A nanobody against a GNAT family N-acetyltransferase

A protein surface that mixes nonpolar side chains with charged ones poses a double problem: a partner must cover the former without stripping water from the latter and leaving them unpaired. The site studied here, on a GNAT family N-acetyltransferase from Pseudomonadota, was of this kind, with aliphatic and aromatic groups lying among arginines, carboxylates and exposed backbone. All structures and binding outcomes described here were predicted by computation rather than measured.

Target sequence: MAAAAEQLTFARCDMGEVWHLLKAARTERVKTNPAETLDQLMARGEAFKVVLDGEIVGAYLLEVHGPEVWILLAGGKAPVDLAHYGLAMIESQAQEFDSIGFQTRRPGLIKKAKRAGFEVAAVVMRKRLR

Starting nanobody sequence: QVQLQESGGGLVQAGGSLRLSCAASGNTSSINTMGWYRQAPGKEREFVAAITRDGYTKYADSVKGRFTISRDNAKNTVYLQMNSLKPEDTAVYYCASGLRSYWGQGTQVTVSS

Residues are numbered sequentially along each chain, not by an antibody scheme. In the starting model, all three binding loops (CDR1, CDR2 and CDR3) reached the target, while the nanobody's framework residues Tyr37 and Phe47 met target Glu96. Each step made one or two swaps in the best nanobody so far, called the template.

1. The swaps p.Leu99Lys and p.Tyr102Phe were made together in CDR3. Leu99 had rested against target Phe48, Leu62, Val64 and Phe97, and Tyr102 had lain against target Arg12 and hydrogen-bonded to it. Taken as a whole, the variant was predicted to bind far less tightly than the template and was dropped. No reliable bound arrangement emerged, so its contacts could not be read. Burying a charged amine among nonpolar groups is costly and offered a plausible explanation, although neither swap was tested alone.

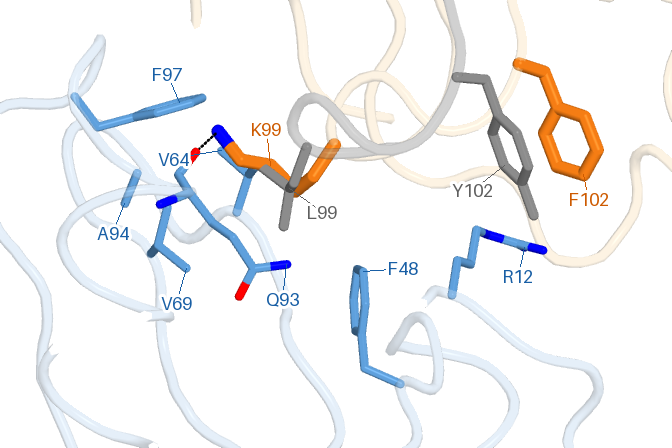
The swaps p.Leu99Lys and p.Tyr102Phe, with old side chains in gray, new ones in orange and target residues, including Arg12, Phe48, Val64 and Phe97, in blue. Dashes in these pictures mark polar contacts in a single prediction; only those that persist from model to model count as bonds in the text.

2. This step paired p.Arg100Lys with p.Tyr102Phe. In CDR3, Arg100 had formed a salt bridge with target Glu96 and touched Gln93 and Gln95, while Tyr102 had engaged target Arg12. In terms of predicted binding, the variant was essentially unchanged, and the template stayed. Lys100 kept the salt bridge and the Gln93 contact and hydrogen-bonded to the backbone of target Ser92. Phe102 still lay against Arg12, without the hydrogen bond. A long cation and an aromatic ring apparently preserved what these positions supplied.

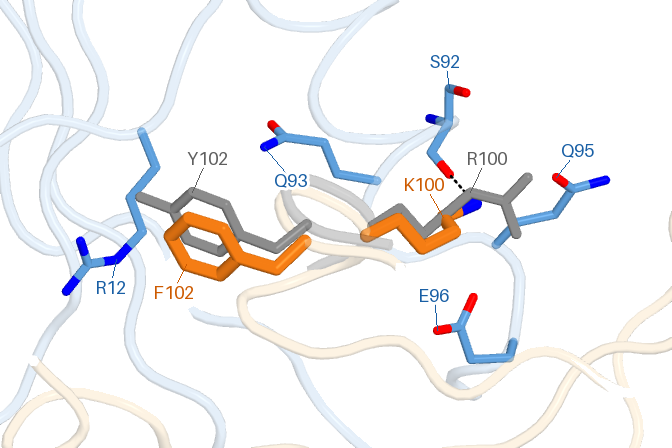
The swaps p.Arg100Lys and p.Tyr102Phe with target Arg12, Ser92, Gln93, Gln95 and Glu96.

3. The single swap p.Tyr102Trp enlarged the ring that had packed against target Arg12 and removed its hydrogen-bonding hydroxyl. The mutant was expected to bind about as avidly as the template and was not adopted. Trp102 retained the packing but not the hydrogen bond, suggesting that a flat face beside the arginine mattered more than the identity of the ring.

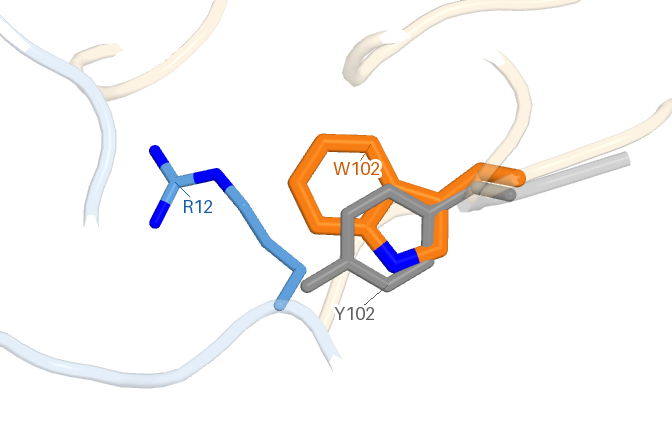
The swap p.Tyr102Trp beside target Arg12.

4. Next, p.Tyr56Leu in CDR2 accompanied p.Tyr102Phe. Tyr56 had covered Gly66 and Pro67 in a target loop, and Tyr102 had met target Arg12. In this mutant, computed binding was greatly diminished, and the template was retained. The nanobody could not be placed on the target with confidence. Aromatic rings sit well against proline and the exposed backbone of glycine, which a branched leucine may have failed to imitate. The tolerance of Phe102 in step 2 supported that reading without proving it.

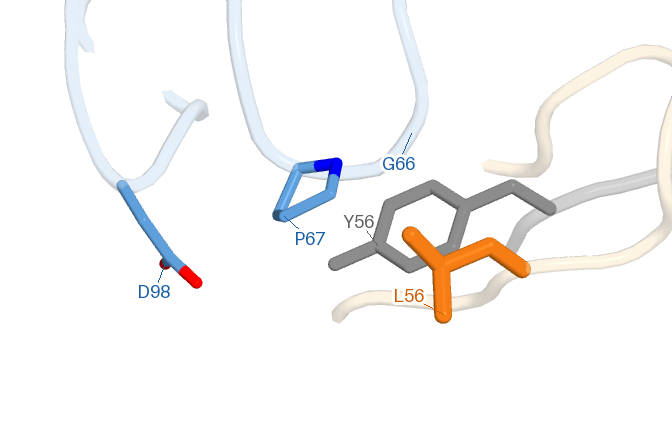
The swap p.Tyr56Leu with target Gly66, Pro67 and Asp98.

5. The swap p.Arg100Asn put a short, neutral amide in place of the side chain that had run along target Gln93 and Gln95 and paired with Glu96. Set against the template, the variant's predicted affinity came out behind, and the swap was discarded. Asn100 hydrogen-bonded to Glu96, but the salt bridge and the packing on the glutamines were gone. Since lysine had been tolerated, the position probably called for positive charge, reach or both.

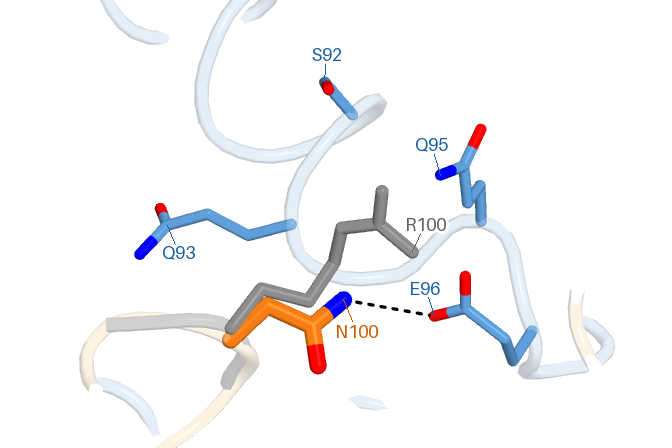
The swap p.Arg100Asn with target Ser92, Gln93, Gln95 and Glu96.

6. In CDR1, p.Asn32Gln added one methylene to a residue that had only grazed target Glu46 and Val64. The modelled outcome was a more stable complex, and this variant became the template. Gln32 hydrogen-bonded to the backbone of target Arg44 and Val64, bonded through its own backbone to Glu46, and packed against Glu46 and Val64. The extra length probably brought the amide within reach of main-chain partners. Elsewhere, binder Asp54 gained a hydrogen bond to the backbone of target Gly66, while binder Tyr102 lost its bond to target Arg12.

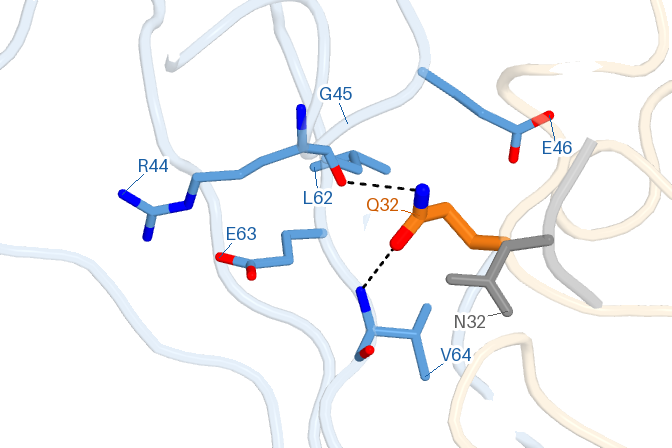
The swap p.Asn32Gln with target Arg44 to Glu46 and Leu62 to Val64.

7. The swaps p.Gly55Glu and p.Leu99Phe came together. Gly55, in CDR2, had made no lasting contact, whereas Leu99 in this template had touched target Phe48, Leu62, Val64 and Val69. Taken together, the swaps were predicted to tighten binding, and both were carried forward. Phe99 kept those partners and also reached target Gln93, while Glu55 found no steady partner. A larger ring may have filled the nonpolar patch more completely, but an indirect contribution from Glu55 could not be excluded.

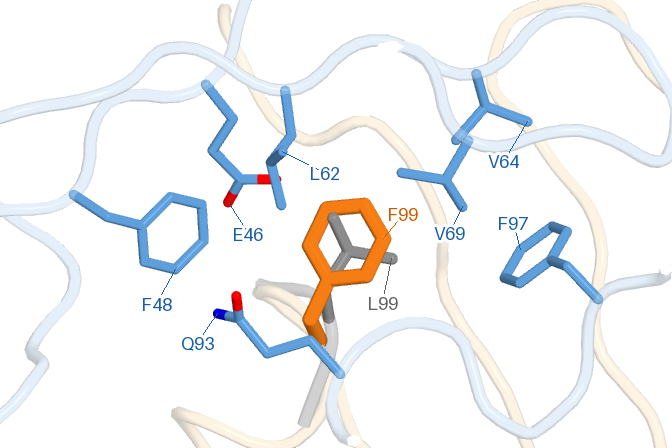
The swap p.Leu99Phe among target residues including Phe48, Leu62, Val64, Val69 and Gln93.

8. Adjacent CDR1 residues were changed by p.Gln32Asn and p.Thr33Val. Gln32 had hydrogen-bonded with target Arg44, Glu46 and Val64 and lain along the strand from Leu62 to Val64, and Thr33 had touched target Phe97. As to binding, the variant was computed to be impaired, so neither swap was kept. Asn32 retained only the bond from its backbone to Glu46, while Val33 contacted Val64 and Phe97. Shortening the amide was the likely liability, given its isolated effect in step 6, and the valine's own effect remained unknown.

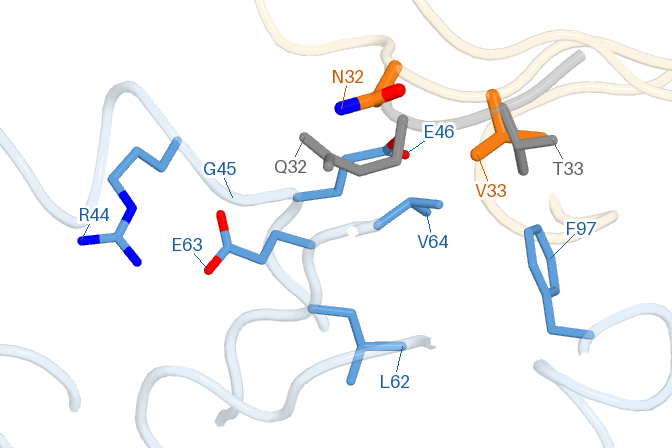
The swaps p.Gln32Asn and p.Thr33Val with target residues including Arg44, Glu46, Val64 and Phe97.

9. The same loop received p.Ile31Ser and p.Thr33Tyr. Ile31 had brushed target Arg12 and Glu46, and Thr33 had rested on target Phe97. The mutant was expected to bind more avidly than the template and replaced it. Ser31 made only glancing contact with Glu46, and Tyr33 packed against Phe97. Binder Gln32 and Phe99 gained packing on target Glu46, although binder Asn27 lost its hydrogen bonds to target Arg12 and Asp14. Pairing aromatic rings may have helped, but the contacts gave no clear explanation, and the swaps were not separated.

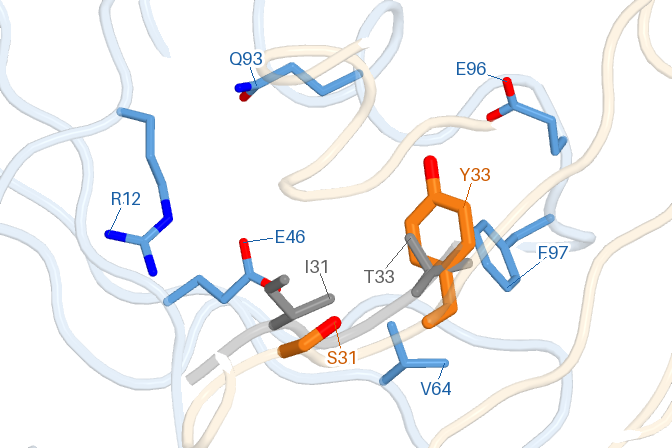
The swaps p.Thr33Tyr and p.Ile31Ser with target residues including Arg12, Glu46, Glu96 and Phe97.

10. In CDR3, p.Phe99Leu was combined with p.Tyr102Ser. Phe99 had contacted target Glu46, Phe48, Leu62, Val64, Val69 and Gln93, and Tyr102 had lain against target Arg12. This mutant's predicted binding was sharply diminished, and the template stood. Leu99 reached target Phe97 but no longer met Glu46 or Phe48, and Ser102 scarcely reached Arg12. Binder Arg100 also lost its hydrogen bonds to the target backbone. Removing both rings probably loosened the loop's fit, though the share of each swap was unresolved.

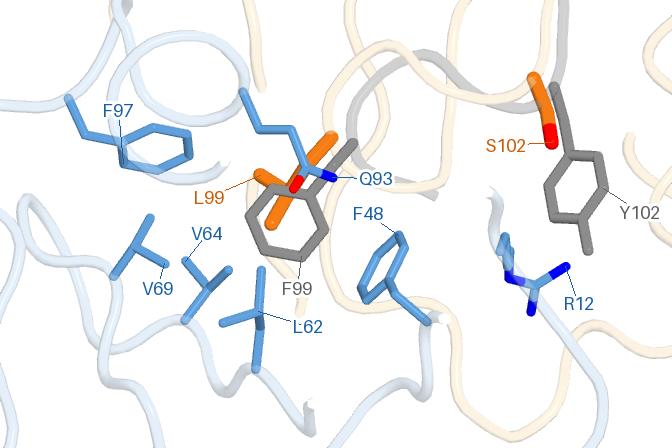
The swaps p.Phe99Leu and p.Tyr102Ser with target residues including Arg12, Phe48, Leu62, Val64 and Phe97.

11. This step introduced p.Asp54Ser in CDR2 and p.Gly98Pro in CDR3. Asp54 had hydrogen-bonded to the backbone of target Gly66, and Gly98 had skimmed target Glu46 and Phe48. Against the template, the computed affinity fell far behind, and the pair was rejected. Ser54 made no steady contact, and Pro98 packed against Glu46. The hydrogen bonds from binder Ser30 to target Arg12 and from the backbone of binder Gln32 to Glu46 disappeared. The lost CDR2 bond, proline's constraint on CDR3, or both could have been responsible.

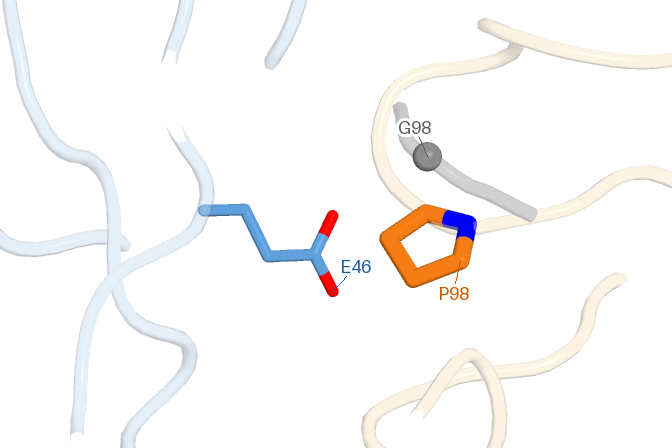
The swap p.Gly98Pro beside target Glu46.

12. The swap p.Ser101Thr added a methyl group to a CDR3 residue that had touched target Arg12. The predicted outcome was a less stable complex, so serine stayed. Thr101 contacted target Phe48 instead. Binder Gln32 and Phe99 lost their packing on target Glu46, although binder Asn27 regained its hydrogen bonds. The branched side chain may have shifted the loop enough to disturb the surrounding fit.

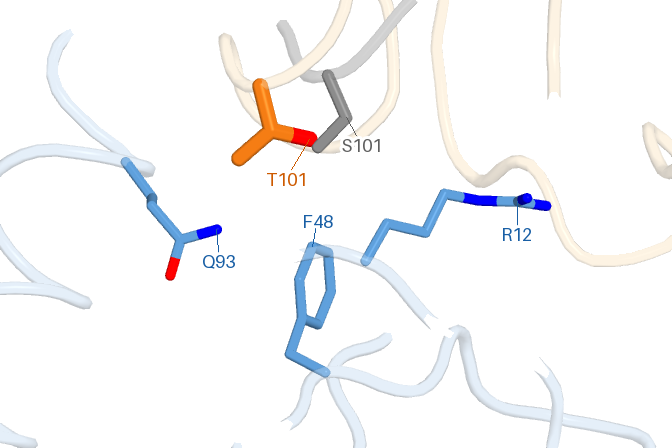
The swap p.Ser101Thr with target Arg12, Phe48 and Gln93.

13. With p.Tyr33Arg, a flexible cation replaced the CDR1 ring that had rested on target Phe97. Taken alone, the swap was predicted to make binding much weaker, and it was not retained. Arg33 still touched Phe97 and added a salt bridge with target Glu96. However, binder Ser30 lost its bond to target Arg12, and binder Gln32 lost its hold on target Glu46. The new ion pair may have displaced CDR1 while adding little, since Glu96 already had a cationic partner in binder Arg100.

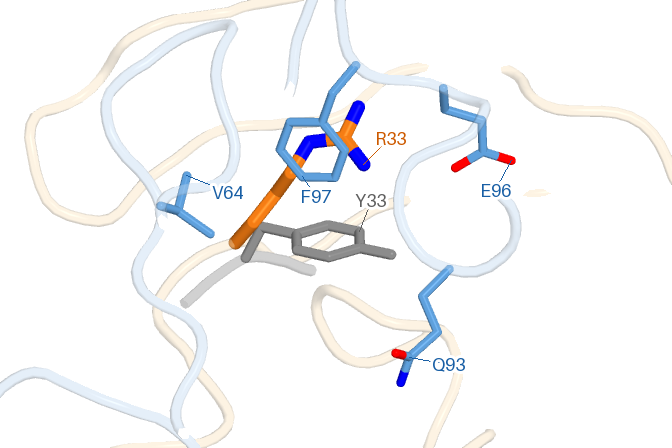
The swap p.Tyr33Arg with target Val64, Gln93, Glu96 and Phe97.

14. Two serines were exchanged in p.Ser31Thr and p.Ser101Asp. Ser31 had lightly touched target Glu46, and Ser101 had sat against target Arg12. Binding, as modelled, was impaired, and the template kept both serines. Thr31 remained marginal, while Asp101 formed a salt bridge with Arg12. Binder Gln32 rearranged its hydrogen bonds, giving up the backbone of target Arg44 and gaining that of Leu62. The salt bridge perhaps failed to repay this rearrangement and the cost of dehydrating a carboxylate, but either swap could have contributed.

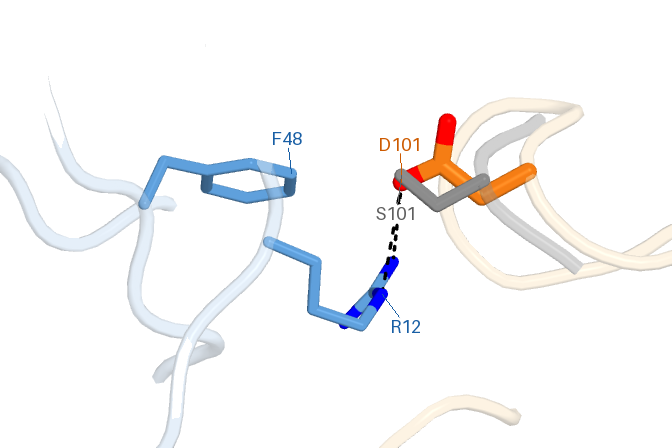
The swap p.Ser101Asp with target Arg12 and Phe48.

15. The swaps p.Ser30Met and p.Gly98Arg placed long side chains in CDR1 and CDR3. Ser30 had hydrogen-bonded to target Arg12, and Gly98 had just reached target Glu46 and Phe48. The mutant was expected to bind far less avidly than the template and was set aside. Met30 had no steady partner. Arg98 formed a salt bridge with Glu46 but also lay against the like-charged Arg12, and the backbone of binder Gln32 lost its bond to Glu46. Repulsion, crowding and the missing serine hydroxyl were all plausible causes.

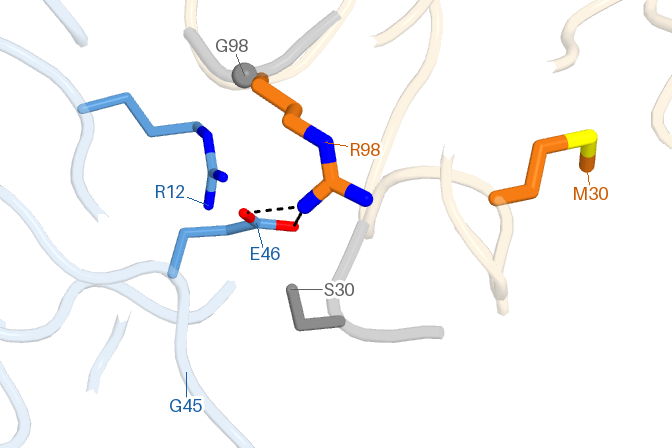
The swaps p.Gly98Arg and p.Ser30Met with target Arg12, Gly45 and Glu46.

The best design overall was the template from step 9, carrying p.Ile31Ser, p.Asn32Gln, p.Thr33Tyr, p.Gly55Glu and p.Leu99Phe. It was predicted to bind far better than the starting nanobody, and its interface was modelled with confidence.

Final nanobody sequence: QVQLQESGGGLVQAGGSLRLSCAASGNTSSSQYMGWYRQAPGKEREFVAAITRDEYTKYADSVKGRFTISRDNAKNTVYLQMNSLKPEDTAVYYCASGFRSYWGQGTQVTVSS

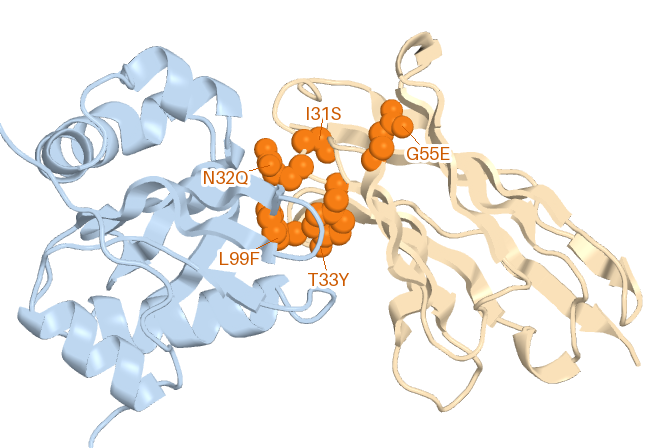
The whole final complex, with the target in pale blue, the nanobody in pale orange and the side chains that differ from the start as orange spheres.

For this target, the predictions favored a nonpolar center surrounded by well-placed polar groups. The preferred binder set Phe99 on target Phe48, Leu62, Val64 and Val69, with further rings at Tyr33 against target Phe97, at Tyr56 over target Gly66 and Pro67, and at position 102 beside target Arg12. Much of that evidence came from paired swaps. The clearest single gain was binder Gln32, long enough to reach the backbone of target Arg44 and Val64. Binder position 100 suited a long cation facing target Glu96, and the best model kept small residues at binder Ser30, Gly98 and Ser101.

The predictions disfavored variants that put a charge at binder position 99, removed the ring at 56 or 102, replaced Gln32 or Arg100 with asparagine, or enlarged 98 or 101. They also gave no support to adding salt bridges for their own sake: every variant that gained one, at binder position 33, 98 or 101, disturbed the hydrogen bonds of Gln32 and was predicted to bind less well.